A phenylalanine on a strand of the target, the NHR domain-containing protein of Littorina saxatilis, lay amid the largely hydrophobic site addressed by a 64-residue minibinder.

Target sequence: MSVVQVQINEIDINYYNTYLGVVTKSPDTFTLPDTFTDPDPAALCVGSDRIVVFGAWKQEKWPVLDELAAGSKVGLAVDTDRSLHLYVDGKHQGVVAPDIPTPCYFMFDMVSRCTKVTALPVTSVP

Starting binder: MVRIRERRTSEDGGIRVTINEDGSVVVENKDRPRVQVFFPYPDGRTVTVVAEDDDEEIEVEVKR

That residue, F106, belonged to target segment 104–110, which paired backbone to backbone with binder strand 5 and the following loop. Binder strand 4 paired with target residues 115–119. Every structure, gain, loss and neutral effect here is a computational estimate, not a measurement. Each round altered the working design, initially the starting binder, and substitutions were kept only where stated.

## Round 1: position 34

The binder was altered by R34->P in strand 5, where arginine had formed salt bridges with target D34 and D109. Its predicted grip stayed about the same. Proline only grazed target V111, suggesting that those bridges were dispensable.

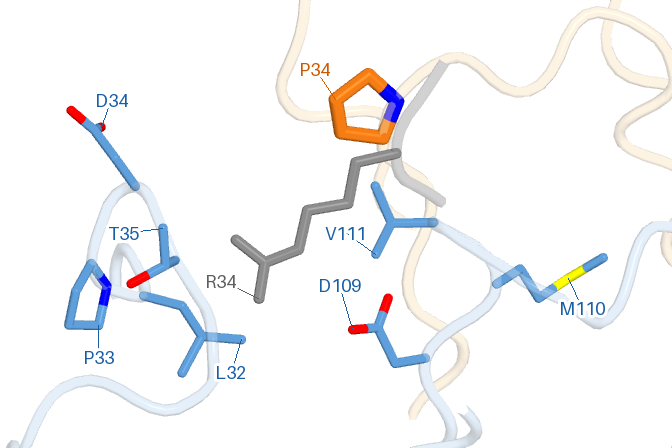
R34->P near target D34, D109 and V111, with the old side chain gray, the new one orange and target residues blue. Dashes in these pictures mark polar contacts in a single prediction; only those that persist from model to model count as bonds in the text.

## Round 2: positions 5, 40, 42

Binder R5 had hydrogen-bonded to the backbone of target P27 and F30, while P40 and P42 lay against target Y105 and P103, respectively. The binder bearing R5->T, P40->M and P42->I was predicted to engage about as tightly as the working design. In a shifted pose, methionine met target F108 and V117 and isoleucine met target V4, perhaps offsetting the lost contacts.

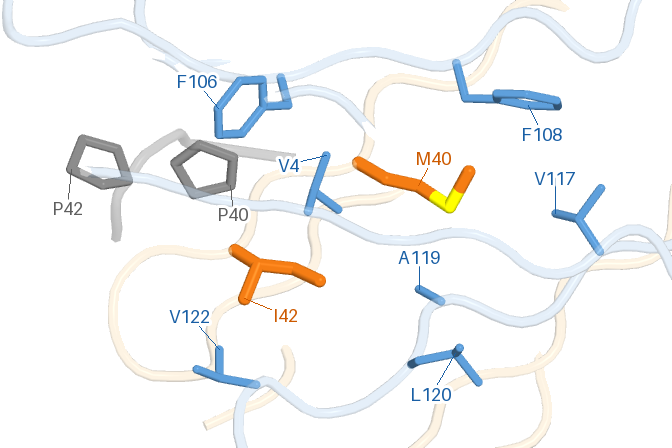
P40->M and P42->I near target V4, F108 and V117, with the old binder laid onto the new pose.

## Round 3: position 5

R5->T alone removed the loop arginine that reached target P27 and F30. Little effect on affinity was expected. Threonine merely brushed target D28, so the arginine's hydrogen bonds probably added little.

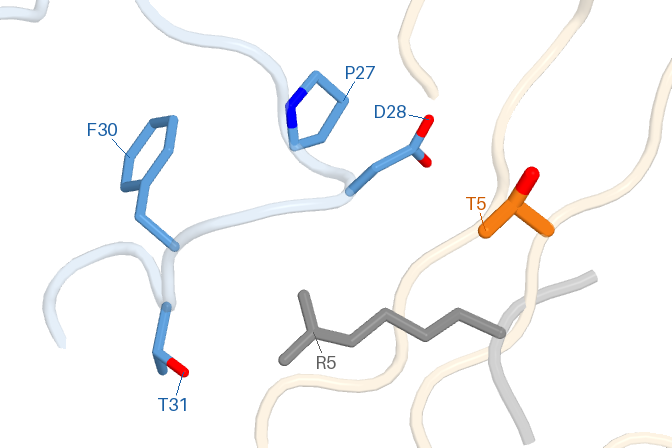
R5->T near target P27, D28 and F30.

## Round 4: position 39

F39->D replaced a strand 5 ring nestled against target V4, V6, F106 and A119. The modelled grip tightened greatly, and this became the working design. Aspartate kept contact with target V4 and the backbone bond to F106, while binder R64 gained a hydrogen bond to the backbone of target L120. An acid is an odd fit among hydrophobic residues, so relief of crowding seemed likelier than a benefit from charge.

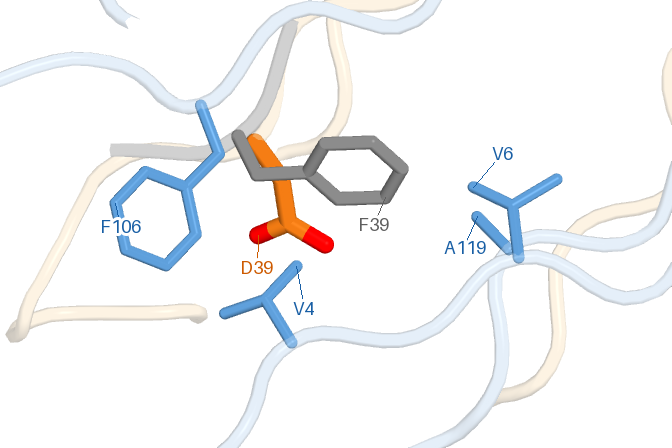
F39->D near target V4, V6, F106 and A119.

## Round 5: positions 27, 39, 40

V27->D, D39->Y and P40->I changed strand residues touching target M110, V4 and Y105, respectively. This binder was predicted to engage far less tightly than the working design. It could not be placed reliably. Charge beside methionine or renewed bulk at position 39 may have been responsible.

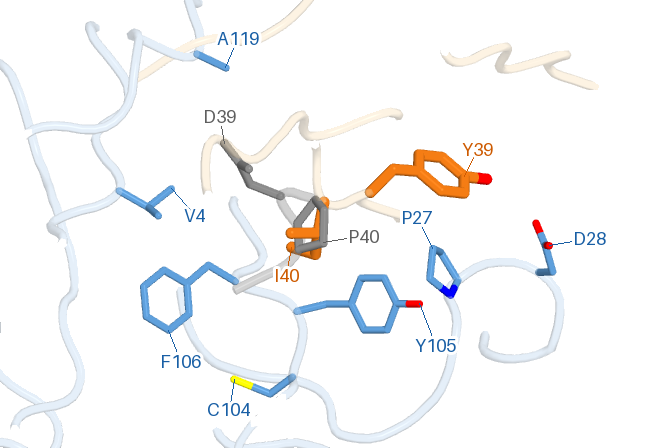
D39->Y and P40->I laid onto the earlier pose, near target V4, Y105 and F106.

## Round 6: positions 29, 35, 38

Binder N29 and V35 had paired with target T115 and M110, and binder F38 rested on target V23, P27, Y105 and M107. The computed effect of N29->V, V35->K and F38->H on affinity was strongly detrimental. No dependable complex emerged, possibly because polar side chains had replaced hydrophobic ones along strand 5.

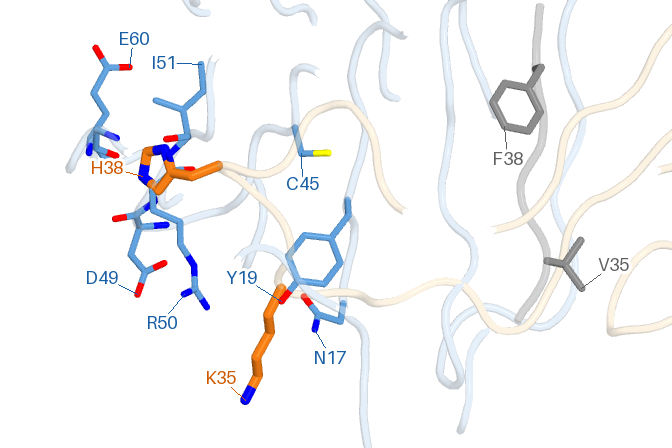
F38->H and V35->K laid onto the earlier pose, with target residues including N17, Y19, D49 and R50.

## Round 7: positions 27, 34, 64

The binder was altered by V27->F, R34->W and R64->F, at residues contacting target M110, D109 and L120, respectively. Its predicted grip loosened. The pose moved, with F27 against target M110 and V117 and W34 against target V111. Losing the terminal hydrogen bond and the packing on target Y105 may have outweighed these contacts.

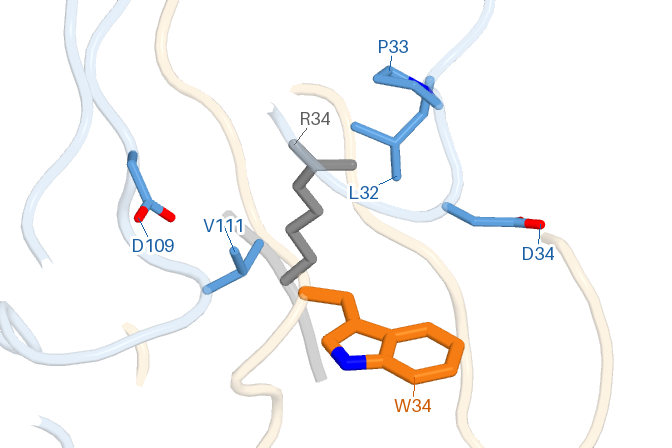
R34->W near target D34, D109 and V111.

## Round 8: position 52

E52->R reversed a strand 6 charge lying near the similarly charged target D34. The variant was expected to engage about as tightly as the working design. A salt bridge to that aspartate formed, but competition from water may have limited its value.

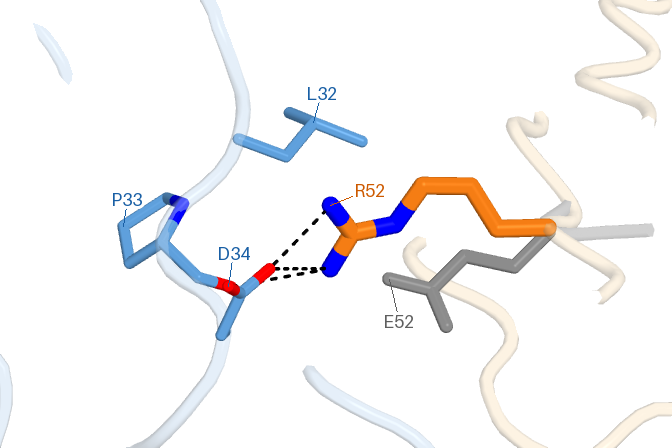
E52->R near target L32, P33 and D34.

## Round 9: position 33

P33->V replaced a binder strand 5 proline that skimmed target S112. The predicted effect on affinity was detrimental. Valine grazed target M110, and binder R32 gained a salt bridge with target D12. These contacts did not explain the decline.

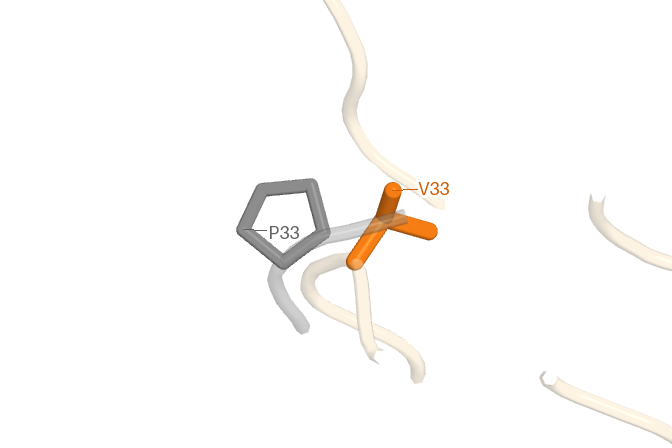
P33->V, with no target residue close enough to draw.

## Round 10: positions 34, 50, 59

R34->P, V50->H and E59->P replaced the arginine bridging to target D109, a strand 6 valine brushing target P27 and a strand 7 glutamate near target D28. The modelled grip loosened sharply. Histidine hydrogen-bonded to the backbone of target P27, while neither proline held a contact. Prolines lack a backbone hydrogen-bond donor and may together have strained the binder's sheet, although R34->P alone had been tolerated earlier.

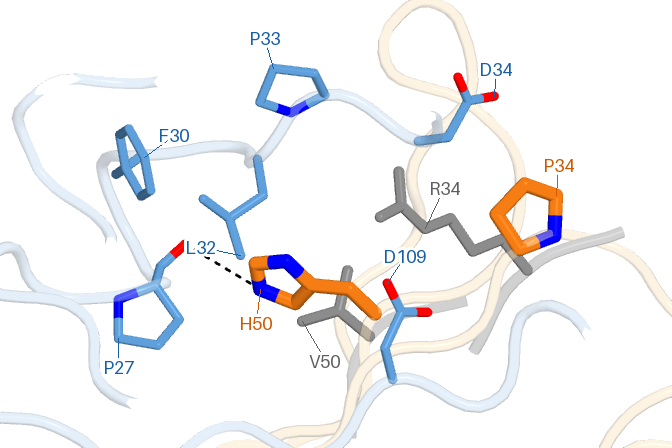
R34->P and V50->H near target P27, D34 and D109.

## Round 11: positions 28, 36, 42

Binder E28 had grazed target T115 and K116, Q36 had touched target L32 and D109, and P42 had met target P103. The binder bearing E28->R, Q36->W and P42->I was predicted to engage far less tightly. Arginine lay against target K116, tryptophan met target L32 and M107, and isoleucine found no lasting partner. Charge repulsion or excess bulk were plausible causes.

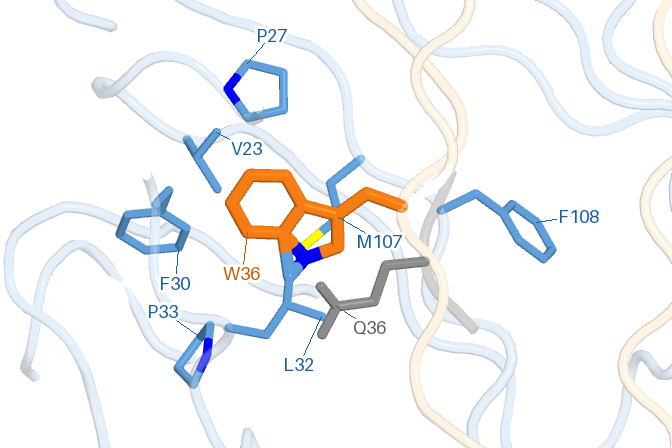
Q36->W near target L32 and M107.

## Round 12: position 38

F38->V shrank the strand 5 residue covering target V23, P27, Y105 and M107. Its computed effect on affinity was detrimental. Valine no longer reached target V23 or M107, suggesting that this hydrophobic patch needed the ring's breadth.

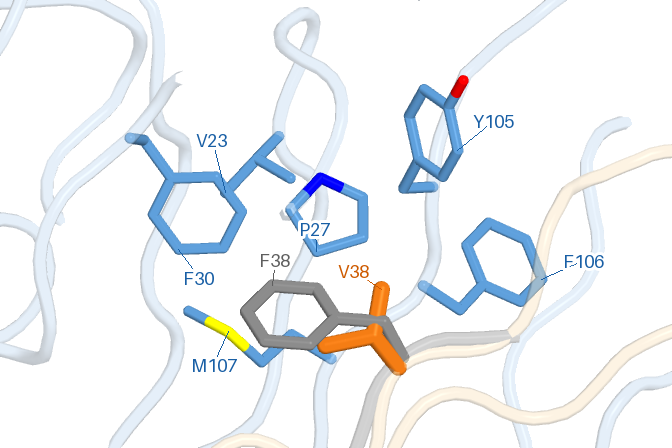
F38->V near target V23, P27, Y105 and M107.

## Round 13: positions 39, 52, 59

The binder was altered by D39->I, E52->R and E59->T, removing acids beside target V4, D34 and D28, respectively. Its predicted grip tightened, and all three entered the working design. Isoleucine kept the aspartate's contacts, arginine skimmed target T31 and L32, and threonine had no stable partner. A compact hydrophobe at position 39 and reduced repulsion may both have helped, though E52->R alone had been neutral.

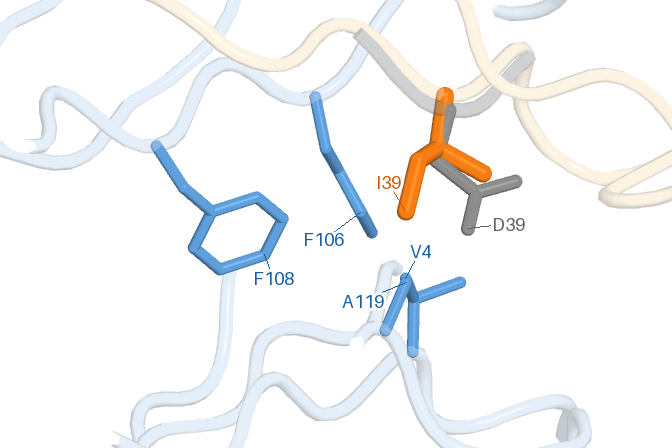
D39->I near target V4, F106, F108 and A119.

## Round 14: positions 36, 41, 64

Binder Q36 had touched target L32, M107 and D109. In the loops, Y41 hydrogen-bonded to the target backbone at S2 and V78, and R64 did so at A119 and L120. The binder bearing Q36->R, Y41->F and R64->H was expected to engage less tightly. Arginine bridged to target D109 and phenylalanine stayed against target V78 and F106, but those loop hydrogen bonds vanished, which may have contributed.

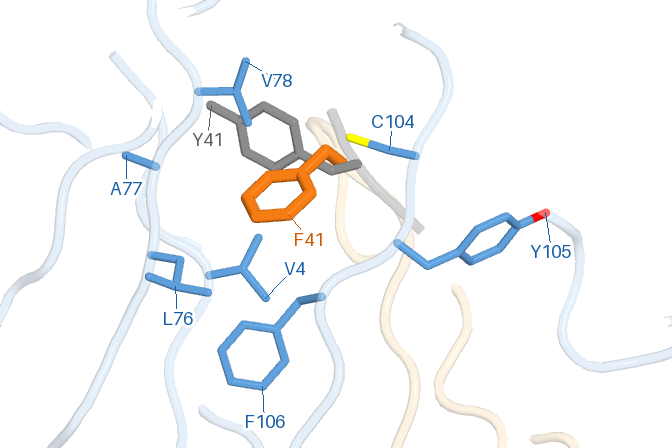
Y41->F near target V4, V78, C104 and F106.

## Round 15: position 36

Q36->R alone replaced the glutamine beside target L32, M107 and D109. Essentially no effect on affinity was predicted. The new arginine took over the salt bridge to target D109 from binder R34, probably an even trade. The previous round's loss therefore likely involved Y41->F, R64->H or both.

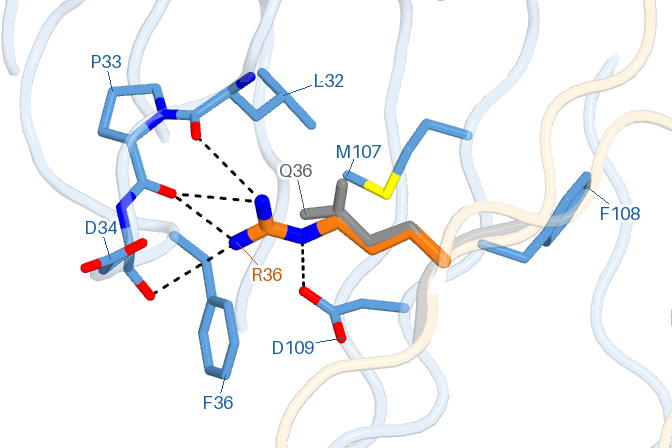
Q36->R near target L32, D34, M107 and D109.

## Round 16: positions 22, 39, 64

D22->N, I39->A and R64->Q changed a loop residue grazing target P121, the isoleucine on target V4 and the arginine bonded to target A119 and L120. The modelled grip loosened. Asparagine still grazed its neighbour, but alanine kept only its backbone bond and glutamine lost contact. Either loss could have mattered.

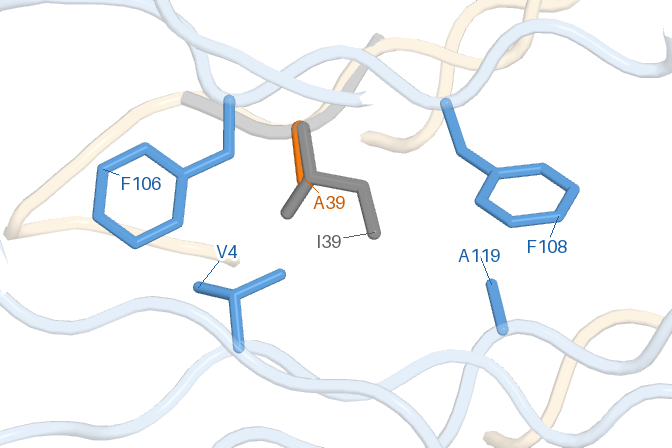
I39->A near target V4, F106 and A119.

## Round 17: positions 33, 41, 57

Binder P33 had skimmed target S112, Y41 had filled a site including target S2, V4, V78 and F106, and E57 in strand 7 had no stable contact. The binder bearing P33->E, Y41->I and E57->T was predicted to engage more tightly and became the working design. Of the new residues, only isoleucine held contacts, lying against target V78, C104, Y105 and F106, while binder I39 gained packing on target F106. A smaller residue may have let strand 5 settle, but no substitution was isolated.

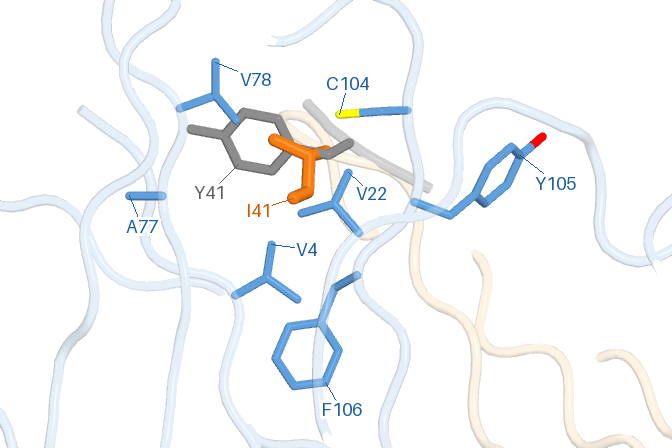
Y41->I near target V78, C104, Y105 and F106.

## What the predictions favored

The best design came from round 17 and was predicted to bind far better than the start. It carried P33->E, F39->I, Y41->I, E52->R, E57->T and E59->T.

Final binder: MVRIRERRTSEDGGIRVTINEDGSVVVENKDRERVQVFIPIPDGRTVTVVARDDDETITVEVKR

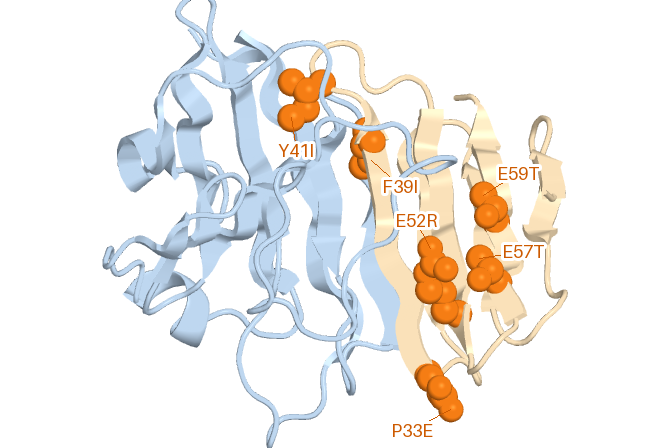
The final complex, with the target pale blue, the binder pale orange and side chains differing from the start as orange spheres.

The predictions favored backbone pairing through binder strands 4 and 5, supported by hydrophobic side chains of suitable size. These were valines at 27 and 35 against target M110, a broad ring at 38, and isoleucines at 39 and 41 around target F106. Single substitutions gave the firmest evidence for keeping phenylalanine at 38 and avoiding it at 39. Binder R64 seemed worth retaining, though it was never changed alone, whereas adding or removing salt bridges to target D34 and D109 made little difference.

The predictions disfavored valine at binder positions 33 and 38. Less certainly, because these came in combinations, they argued against charge at 27 or 35, tryptophan at 34 or 36, alanine at 39 and multiple new prolines in the strands.